The target is phosphoenolpyruvate–glycerone phosphotransferase.

Target sequence: MIGLVIVSHSFLIAEGTKELALQMADPALKIIAAGGTSDGKLGTDMKKIKSAIEKVNGPEGVLILTDLGSSVLTTEMVIDMLDEDNKDISKIKIANAPLVEGSVVAAVEASFGKDIFSIKKTVENIVIKKVPI

Starting minibinder sequence: MLTKEELKEKAAASLRKRAKELYDKADSEKEALKVVVKLIRAYFRISFLIDEFDLTEEEVDKEIDKAMEEFKQ

The two are predicted to dock like this:
């Protein structure tokens, strides 16, 4: 089973997204929220993200969901650091997906035993329509 | 007698199991995603009913069956 990491500029957004995703998740699914800075401010924290990836990392891989573009950038820097440290990053992927909807769908698909590449593809194809056209 | 939280956990497990059977039979990735979306919607609706109406375990089972009939669209 893969693990999920939820990255956000906001601690509360990341924790709330994790809470929602866990509602439908298999109890064995590991989800770690890495939101805000370690001193409790808005922003991203490379050490928090790195710790989350390491703590959730199982043999099946880590899928990362992010809120805004700078959280993507910070997460990419963390992955580059892991690669420079000769860690296997082949199954550490960022999904270009909506944070909340992507996390909930990813949690369900991970619970179904889907591989990281399939889950990434599925959540990247989510179209959000909440208001009728 | 199950708590509201235990009822919700049981409902989530039941919905996941039954939806997986439909998910595995889907003819495309698009159809499989529709099953996942219906599962998510059904869970949160049933979770709301558990909280607001103090449903019994039997009533929760009936709501799950109703939701699964709607998946056959």
């Amino acid at each position: 089973m893969i693990g999920l990491v939820i990255v956000s500029h906001s601690f509360l957004i990341a924790e709330g997204t994790k809470e929602l995703a866990l509602q439908m998740a298999d109890p064995a699914l590991k989800i770690i929220a890495a939101g805000g800075t370690s001193d409790g401010k808005l922003g991203t924290d490379m050490k928090k993200i790195k710790s989350a990836i390491e703590k959730v990392n199982g043999p099946e891989g880590v899928l990362i969901l992010t809120d805004l573009g700078s959280s993507v950038l910070t997460t990419e820097m963390v992955i580059d650091m892991l690669d420079e440290d000769n860690k296997d990053i082949s199954k550490i992927k960022i999904a270009n997906a909506p944070l909340v909807e992507g996390s909930v769908v990813a949690a369900v698909e991970a619970s179904f035993g889907k591989d990281i590449f399939s889950i990434k593809k599925t959540v990247e194809n989510i179209v959000i329509k909440k208001v009728p056209i | 007698m199950l708590t509201k939280e235990e009822l919700k956990e049981k409902a989530a497990a039941s919905l996941r199991k039954r939806a997986k059977e439909l998910y595995d039979k889907a003819d495309s990735e698009k159809e499989a995603l529709k099953v996942v979306v219906k599962l998510i919607r059904a869970y949160f609706r049933i979770s709301f009913l558990i909280d607001e109406f103090d449903l019994t375990e039997e009533e929760v089972d009936k709501e799950i069956d109703k939701a699964m009939e709607e998946f056959k669209q």

All structures and effects on binding described here are computer predictions, not measurements.

What happens when the starting binder changes Thr3 to Ser, Glu9 to Lys and Leu39 to Ala?

Predicted affinity rises, and this design becomes the parent, the best so far and the base for further changes. Positions 3 and 9 have no steady target contact. On the second helix, Leu39 rests against target Met24, which the smaller Ala39 only grazes. Binder Leu15 now meets Met24, while binder Arg16 shifts its packing from Met24 to target Phe112. Less bulk may let these neighbours settle better, though no change is tested alone.

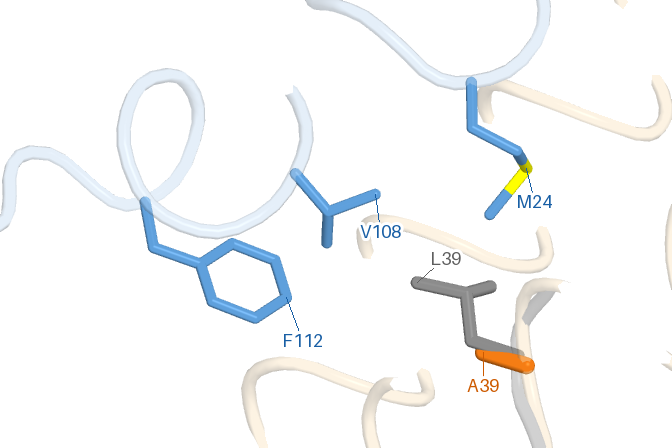
Leu39 to Ala, with the old side chain gray, the new one orange, and target Met24, Val108 and Phe112 blue. The close-ups each come from a single predicted structure, whose polar contacts are dashed; the description keeps to bonds found in a majority of the models.

How does the parent respond to Arg16 to Trp, Leu33 to Gln and Val37 to Ile?

Predicted affinity falls sharply, leaving no reliable bound arrangement. In the parent, Arg16 on the first helix hydrogen-bonds to the backbone of target Met24 and Ala25, Leu33 lies against target Thr122, and Val37 has no lasting contact. A rigid tryptophan may not fit where flexible arginine does, but the other changes could contribute.

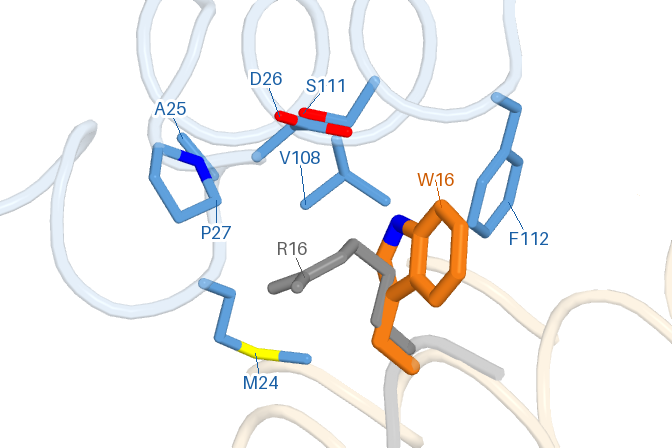
Arg16 to Trp, near target Met24, Ala25 and Phe112.

What if Leu33 to Gln comes with Ile40 to Val and Phe44 to Asp?

There is a large fall in predicted affinity, and the binder's placement becomes uncertain. The parent's Ile40 sits against target Val104, Val105 and Val108, and its Phe44 against target Leu20 and Gln23. Shortening one and replacing the other with a charge probably leaves this largely nonpolar surface poorly covered.

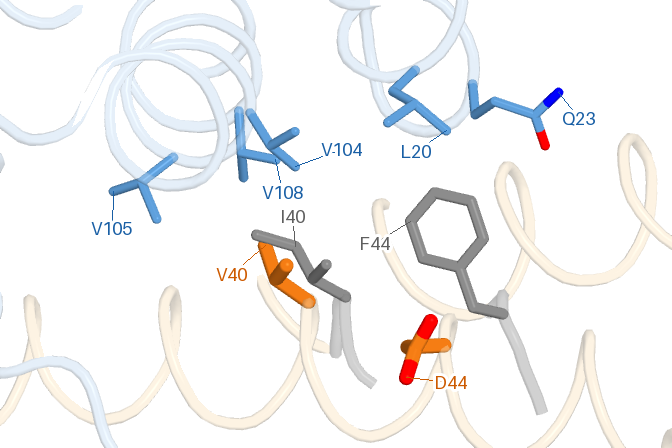
Ile40 to Val and Phe44 to Asp, with target Leu20, Gln23, Val104, Val105 and Val108.

What follows from Arg16 to Trp, Ala19 to Ile and Leu33 to Thr?

Predicted affinity falls steeply, with no dependable model of the complex. Binder Ala19 only brushes target Phe112, which Arg16 also touches, so enlarging both could crowd that ring. Threonine at 33 may also be too short to replace leucine against target Thr122.

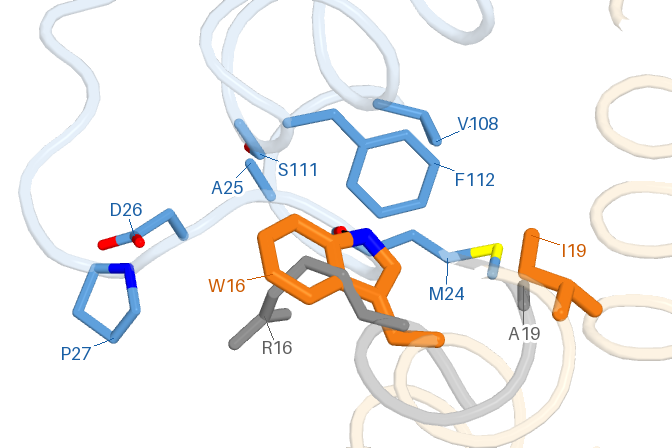
Arg16 to Trp and Ala19 to Ile, beside target Met24, Ala25 and Phe112.

How does a round of Ala12 to Gly, Lys20 to Ile and Ile40 to Met turn out?

Computed affinity falls far below the parent's, and the new contacts cannot be trusted. Glycine removes the methyl group that meets target Met24 and tends to loosen helices. Isoleucine replaces a long lysine chain lying against target Phe112, and methionine reshapes the side chain facing the target's valines. Any of these could be responsible.

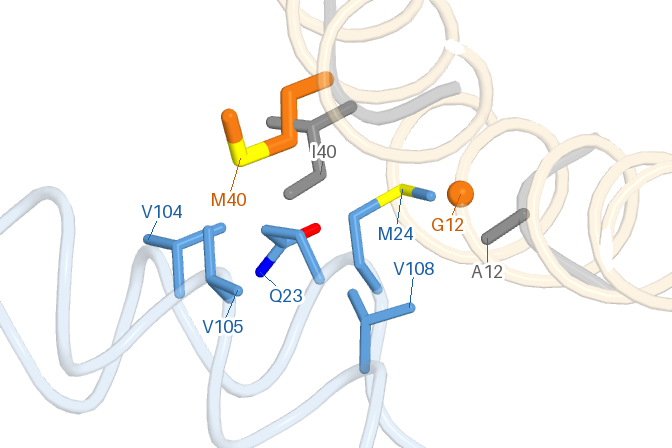
Ile40 to Met and Ala12 to Gly, with target Met24, Val104, Val105 and Val108.

What do Ala12 to Tyr, Val36 to Leu and Ile40 to Trp do together?

They bring a steep fall in predicted affinity, and no convincing complex emerges. All three parent residues already touch the target: Ala12 at Met24, and Val36 and Ile40 at the valine patch around Val105 and Val108. The larger replacements probably lack room, however well their nonpolar surfaces match.

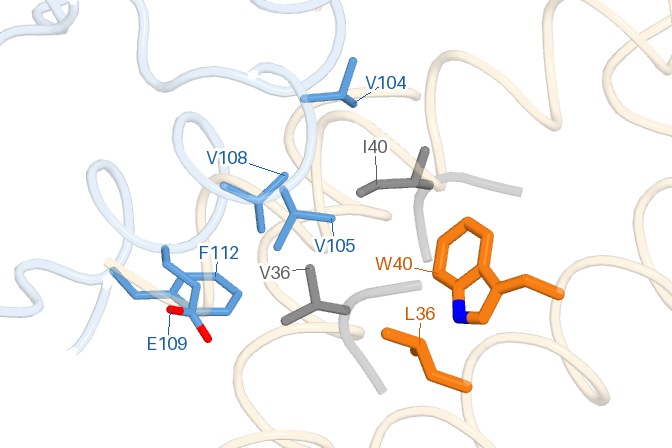
Val36 to Leu and Ile40 to Trp, facing target Val104, Val105 and Val108.

What is the effect of Arg16 to Trp, Glu29 to Thr and Tyr43 to Gln?

Predicted affinity falls heavily, and the binder has no clear position. Besides altering Arg16, this round removes the charge that pairs with target Lys121. It also removes a tyrosine that hydrogen-bonds to target Gln23 and lies against both Gln23 and Met24, so several anchors may be lost at once.

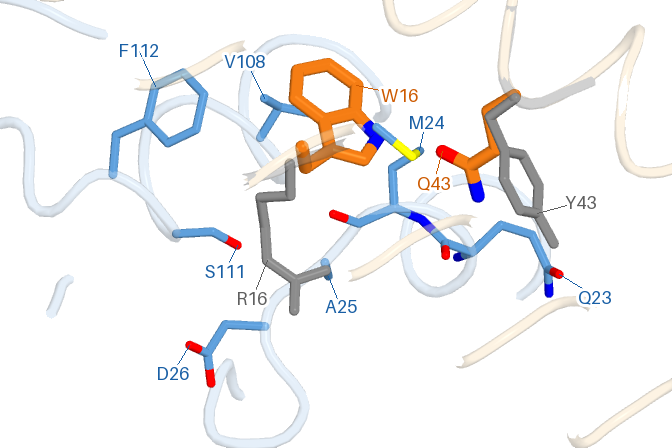
Arg16 to Trp and Tyr43 to Gln, with target Gln23, Met24, Ala25 and Phe112.

What does Arg16 to Met do on its own?

Predicted affinity holds about level, and the parent is kept. Methionine gives up the backbone hydrogen bonds but nestles against target Met24, Val108 and Phe112. Binder Ile40 gains contact with Met24 as Leu15 loses it. Nonpolar packing seems to compensate, suggesting that lost hydrogen bonds alone do not explain the rounds containing Trp16.

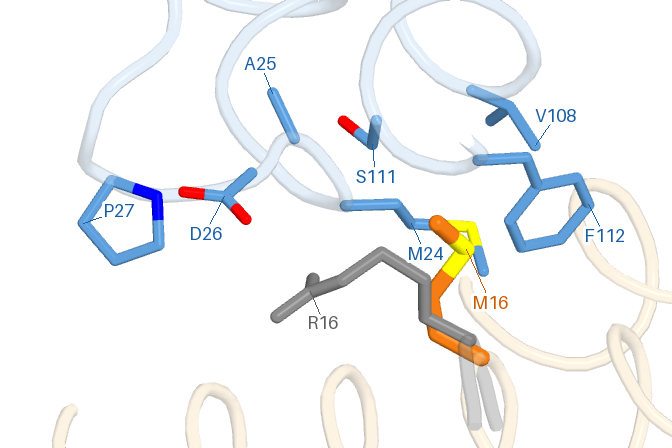
Arg16 to Met, among target Met24, Val108 and Phe112.

How do Arg16 to Trp and Leu33 to Gln fare alongside Ala39 to Leu?

The fall in predicted affinity is large, with no trustworthy binding geometry. Restoring Leu39 returns bulk beside target Met24, where tryptophan may also need space, and glutamine makes the side chain facing target Thr122 polar. Trp16 keeps accompanying large falls, but always with other changes, so its share is unknown.

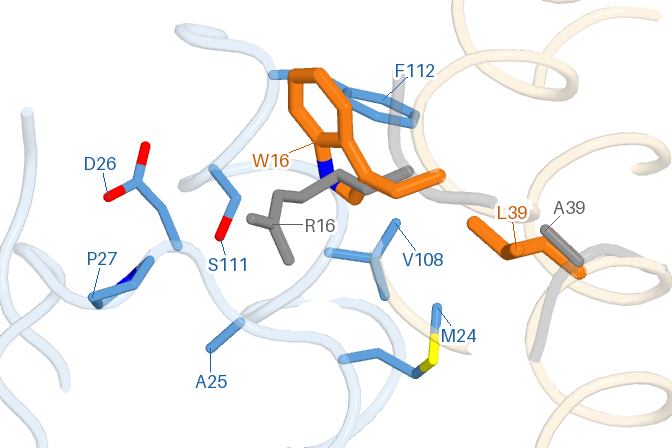
Arg16 to Trp and Ala39 to Leu, around target Met24, Val108 and Phe112.

What comes of Leu33 to Tyr, Tyr43 to Arg and Phe44 to Leu?

Modelled affinity falls a long way, and the interface is left undefined. The parent's rings at 43 and 44 cover target Leu20, Gln23 and Met24, which a charged arginine and a smaller leucine may do less well. The added bulk near target Thr122 is another possible cause.

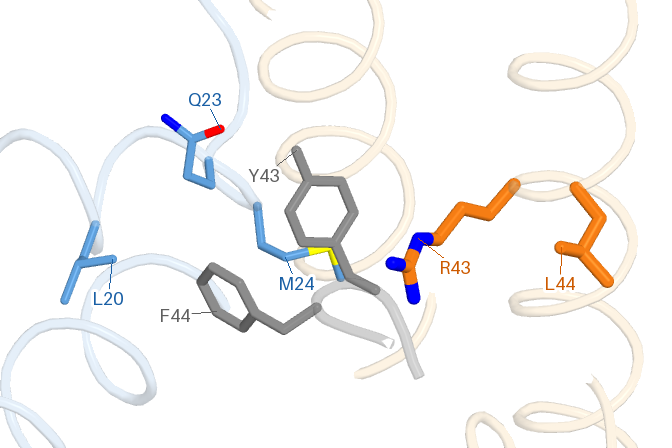
Tyr43 to Arg and Phe44 to Leu, opposite target Leu20, Gln23 and Met24.

Where do Val36 to Arg, Ile40 to Leu and Tyr43 to Arg lead?

Predicted affinity falls sharply, and the binder cannot be placed reliably. Arg36 would push a charge against target Val105 and Val108, which is usually costly. Leu40 alters the branching against the same patch, and Arg43 removes the ring beside target Gln23 and Met24.

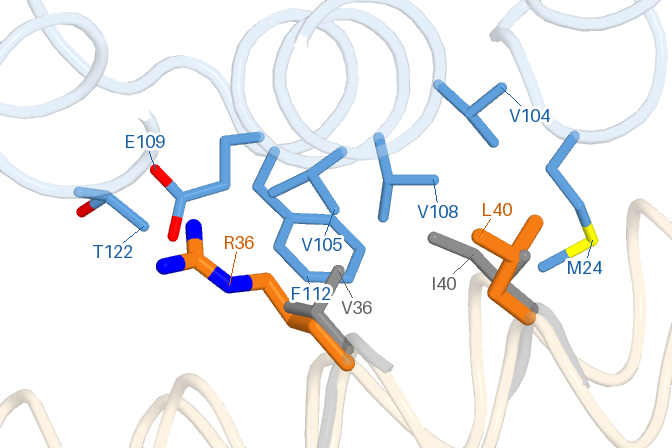
Ile40 to Leu and Val36 to Arg, with target Val104, Val105 and Val108.

What happens with Lys38 to Gln alone?

Predicted affinity rises, and Gln38 is carried into the new parent. This second-helix position makes no steady target contact before or after, so the contacts do not explain the gain. Removing a positive charge might act indirectly.

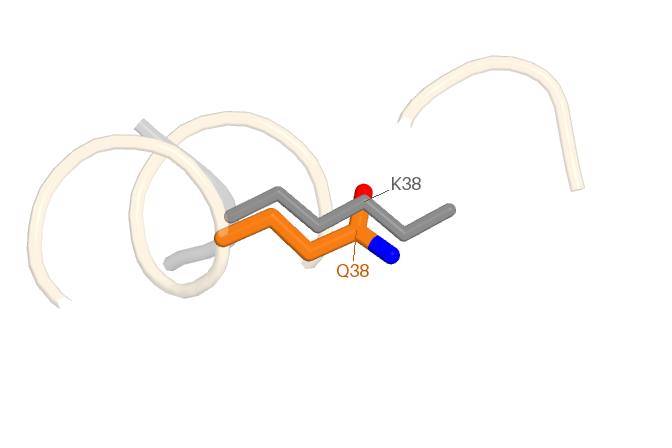
Lys38 to Gln, with no target residue near enough to draw.

How does this parent take Glu29 to Trp, Leu33 to Asn and Val36 to Ile?

Predicted affinity falls, so the changes are dropped. Trp29 trades the salt bridge to target Lys121 for contact with target Thr122 and Asn125. Leu33 meets target Thr122 and Ile126, whereas Asn33 hardly reaches Thr122. Ile36 keeps the valine contacts and adds target Glu109 and Phe112, but touching more residues apparently does not offset the losses.

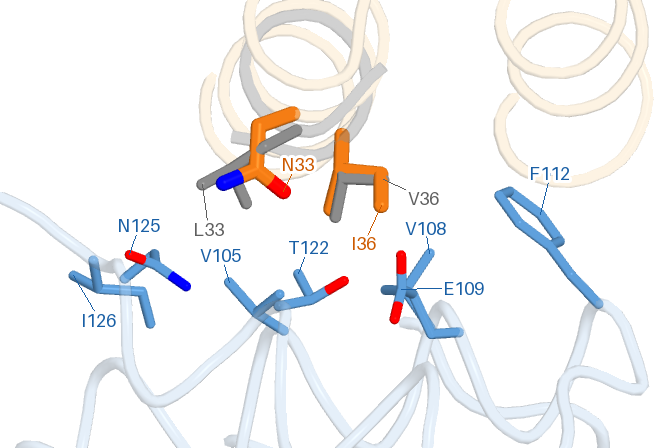
Val36 to Ile and Leu33 to Asn, near target Val105, Val108, Thr122 and Ile126.

What results from Val37 to Arg, Arg41 to Asp and Ser47 to Ala?

Computed affinity rises, and all three changes enter the parent. Val37 only skims target Val105, but the long Arg37 forms a salt bridge with target Glu101 and a hydrogen bond to the backbone of target Val127. Asp41 gives up arginine's faint contact with target Lys129, perhaps easing repulsion between positive charges, while position 47 has no steady contact either way. Arg37 offers a plausible explanation, but none of the three is tested separately.

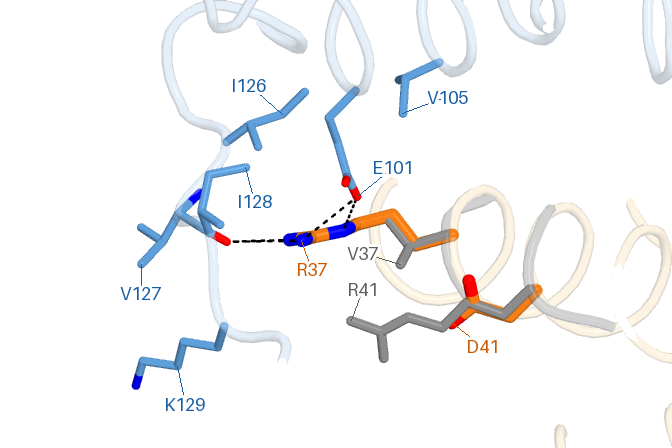
Val37 to Arg and Arg41 to Asp, with target Glu101, Val105, Val127 and Lys129.

What does the single change Glu31 to Arg do?

Predicted affinity is essentially unchanged, and the parent stays. Neither side chain at this second-helix position steadily engages the target, which may be why reversing the charge matters so little.

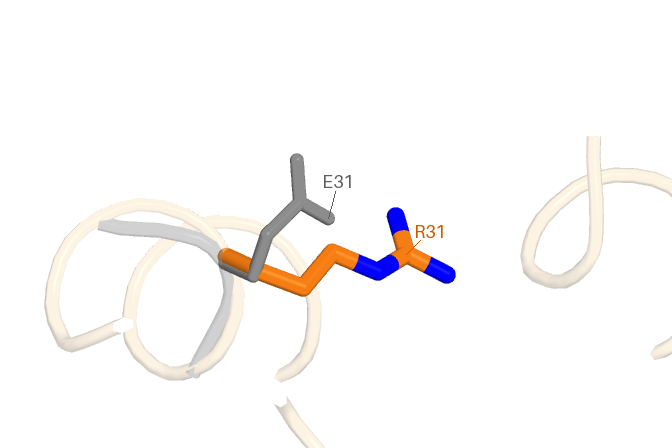
Glu31 to Arg, with no target residue within drawing range.

What if the parent takes Glu29 to Pro, Ala39 to Phe and Tyr43 to Glu?

Predicted affinity falls by a wide margin, and no credible complex remains. Proline cannot keep the salt bridge to target Lys121 and may disturb the second helix. Phenylalanine could crowd target Met24, which alanine only grazes, while glutamate puts a charge where tyrosine's ring covers target Gln23 and Met24. Their effects cannot be separated.

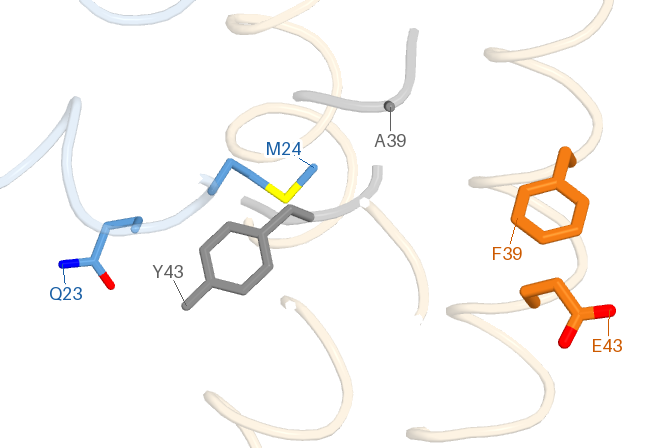
Tyr43 to Glu and Ala39 to Phe, overlaid on the parent's bound position beside target Gln23 and Met24.

How does the binder fare with Tyr23 to Ile?

Its predicted affinity falls, and tyrosine is retained. From the first helix, Tyr23 hydrogen-bonds to target Glu109 and lies against Glu109, Phe112 and Lys114. Isoleucine, shorter and without a hydroxyl, keeps only Phe112. Binder Arg16 also shifts its packing from target Phe112 to Met24, which binder Leu15 leaves. Both the ring's reach and its hydrogen bond plausibly matter.

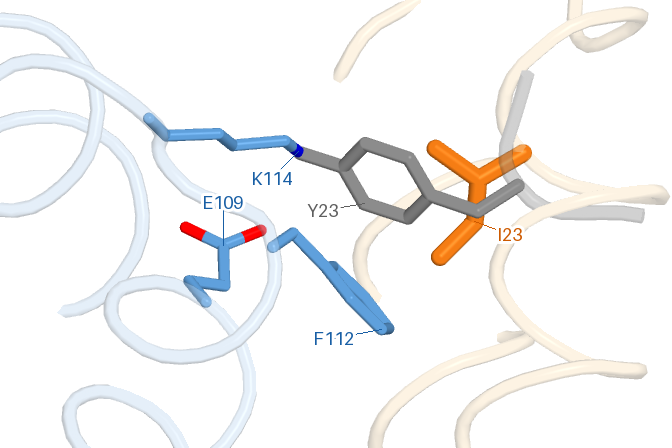
Tyr23 to Ile, beside target Glu109, Phe112 and Lys114.

What is the outcome of Ala32 to Gly, Lys62 to Ala and Glu70 to Lys?

Predicted affinity stays about the same, so the parent stands. Position 32 is on the second helix and the others are on the third. None contacts the target steadily before or after, which fits the neutral result.

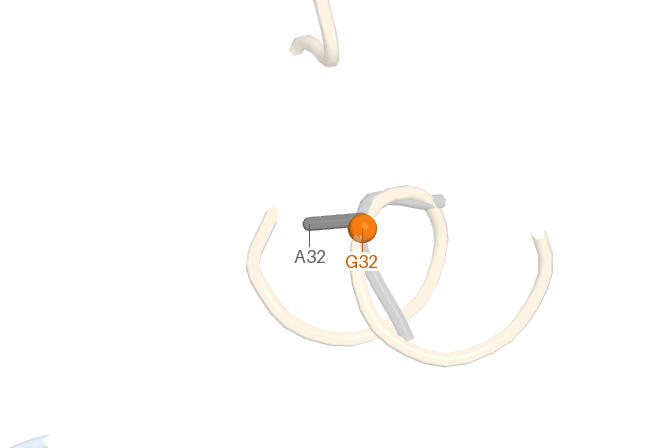
Ala32 to Gly, with no target residue close enough to show.

The best design overall carries Thr3 to Ser, Glu9 to Lys, Val37 to Arg, Lys38 to Gln, Leu39 to Ala, Arg41 to Asp and Ser47 to Ala. Its predicted affinity is far above the starting binder's, and its interface is modelled with confidence.

Final sequence: MLSKEELKKKAAASLRKRAKELYDKADSEKEALKVVRQAIDAYFRIAFLIDEFDLTEEEVDKEIDKAMEEFKQ

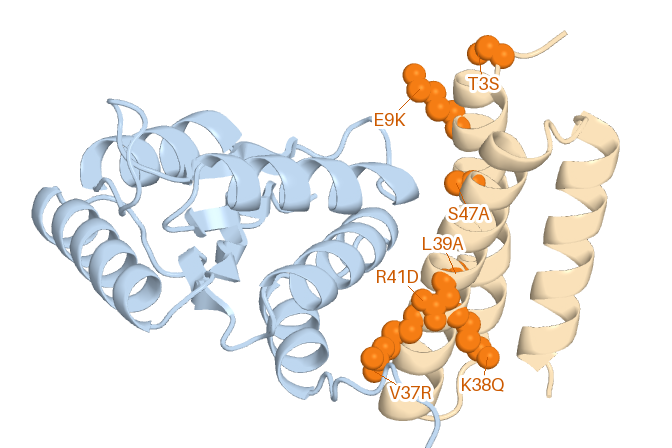
The whole final complex, with the target pale blue, the binder pale orange and the changed side chains as orange spheres.

For this target, the predictions favor a closely fitted nonpolar centre, with binder Val36 and Ile40 on the patch formed by target Val104, Val105 and Val108, and binder Leu33 alongside. They favor rings at binder positions 43 and 44, covering target Leu20, Gln23 and Met24. Near Met24, binder Leu15 and a small Ala39 accompany a long, flexible residue at 16, either arginine or methionine. Binder Lys20 and Tyr23 cover target Phe112, and the tyrosine, supported by a single-change round, also hydrogen-bonds to target Glu109. Complementary charges complete the interface: binder Glu29 with target Lys121, and binder Arg37 with target Glu101.

The predictions disfavor large rings at binder positions 12, 16, 39 and 40, charges at 36, 43 and 44, polar replacements for Leu33, and reshaping Ile40. These warnings all come from combined changes, so each is uncertain on its own.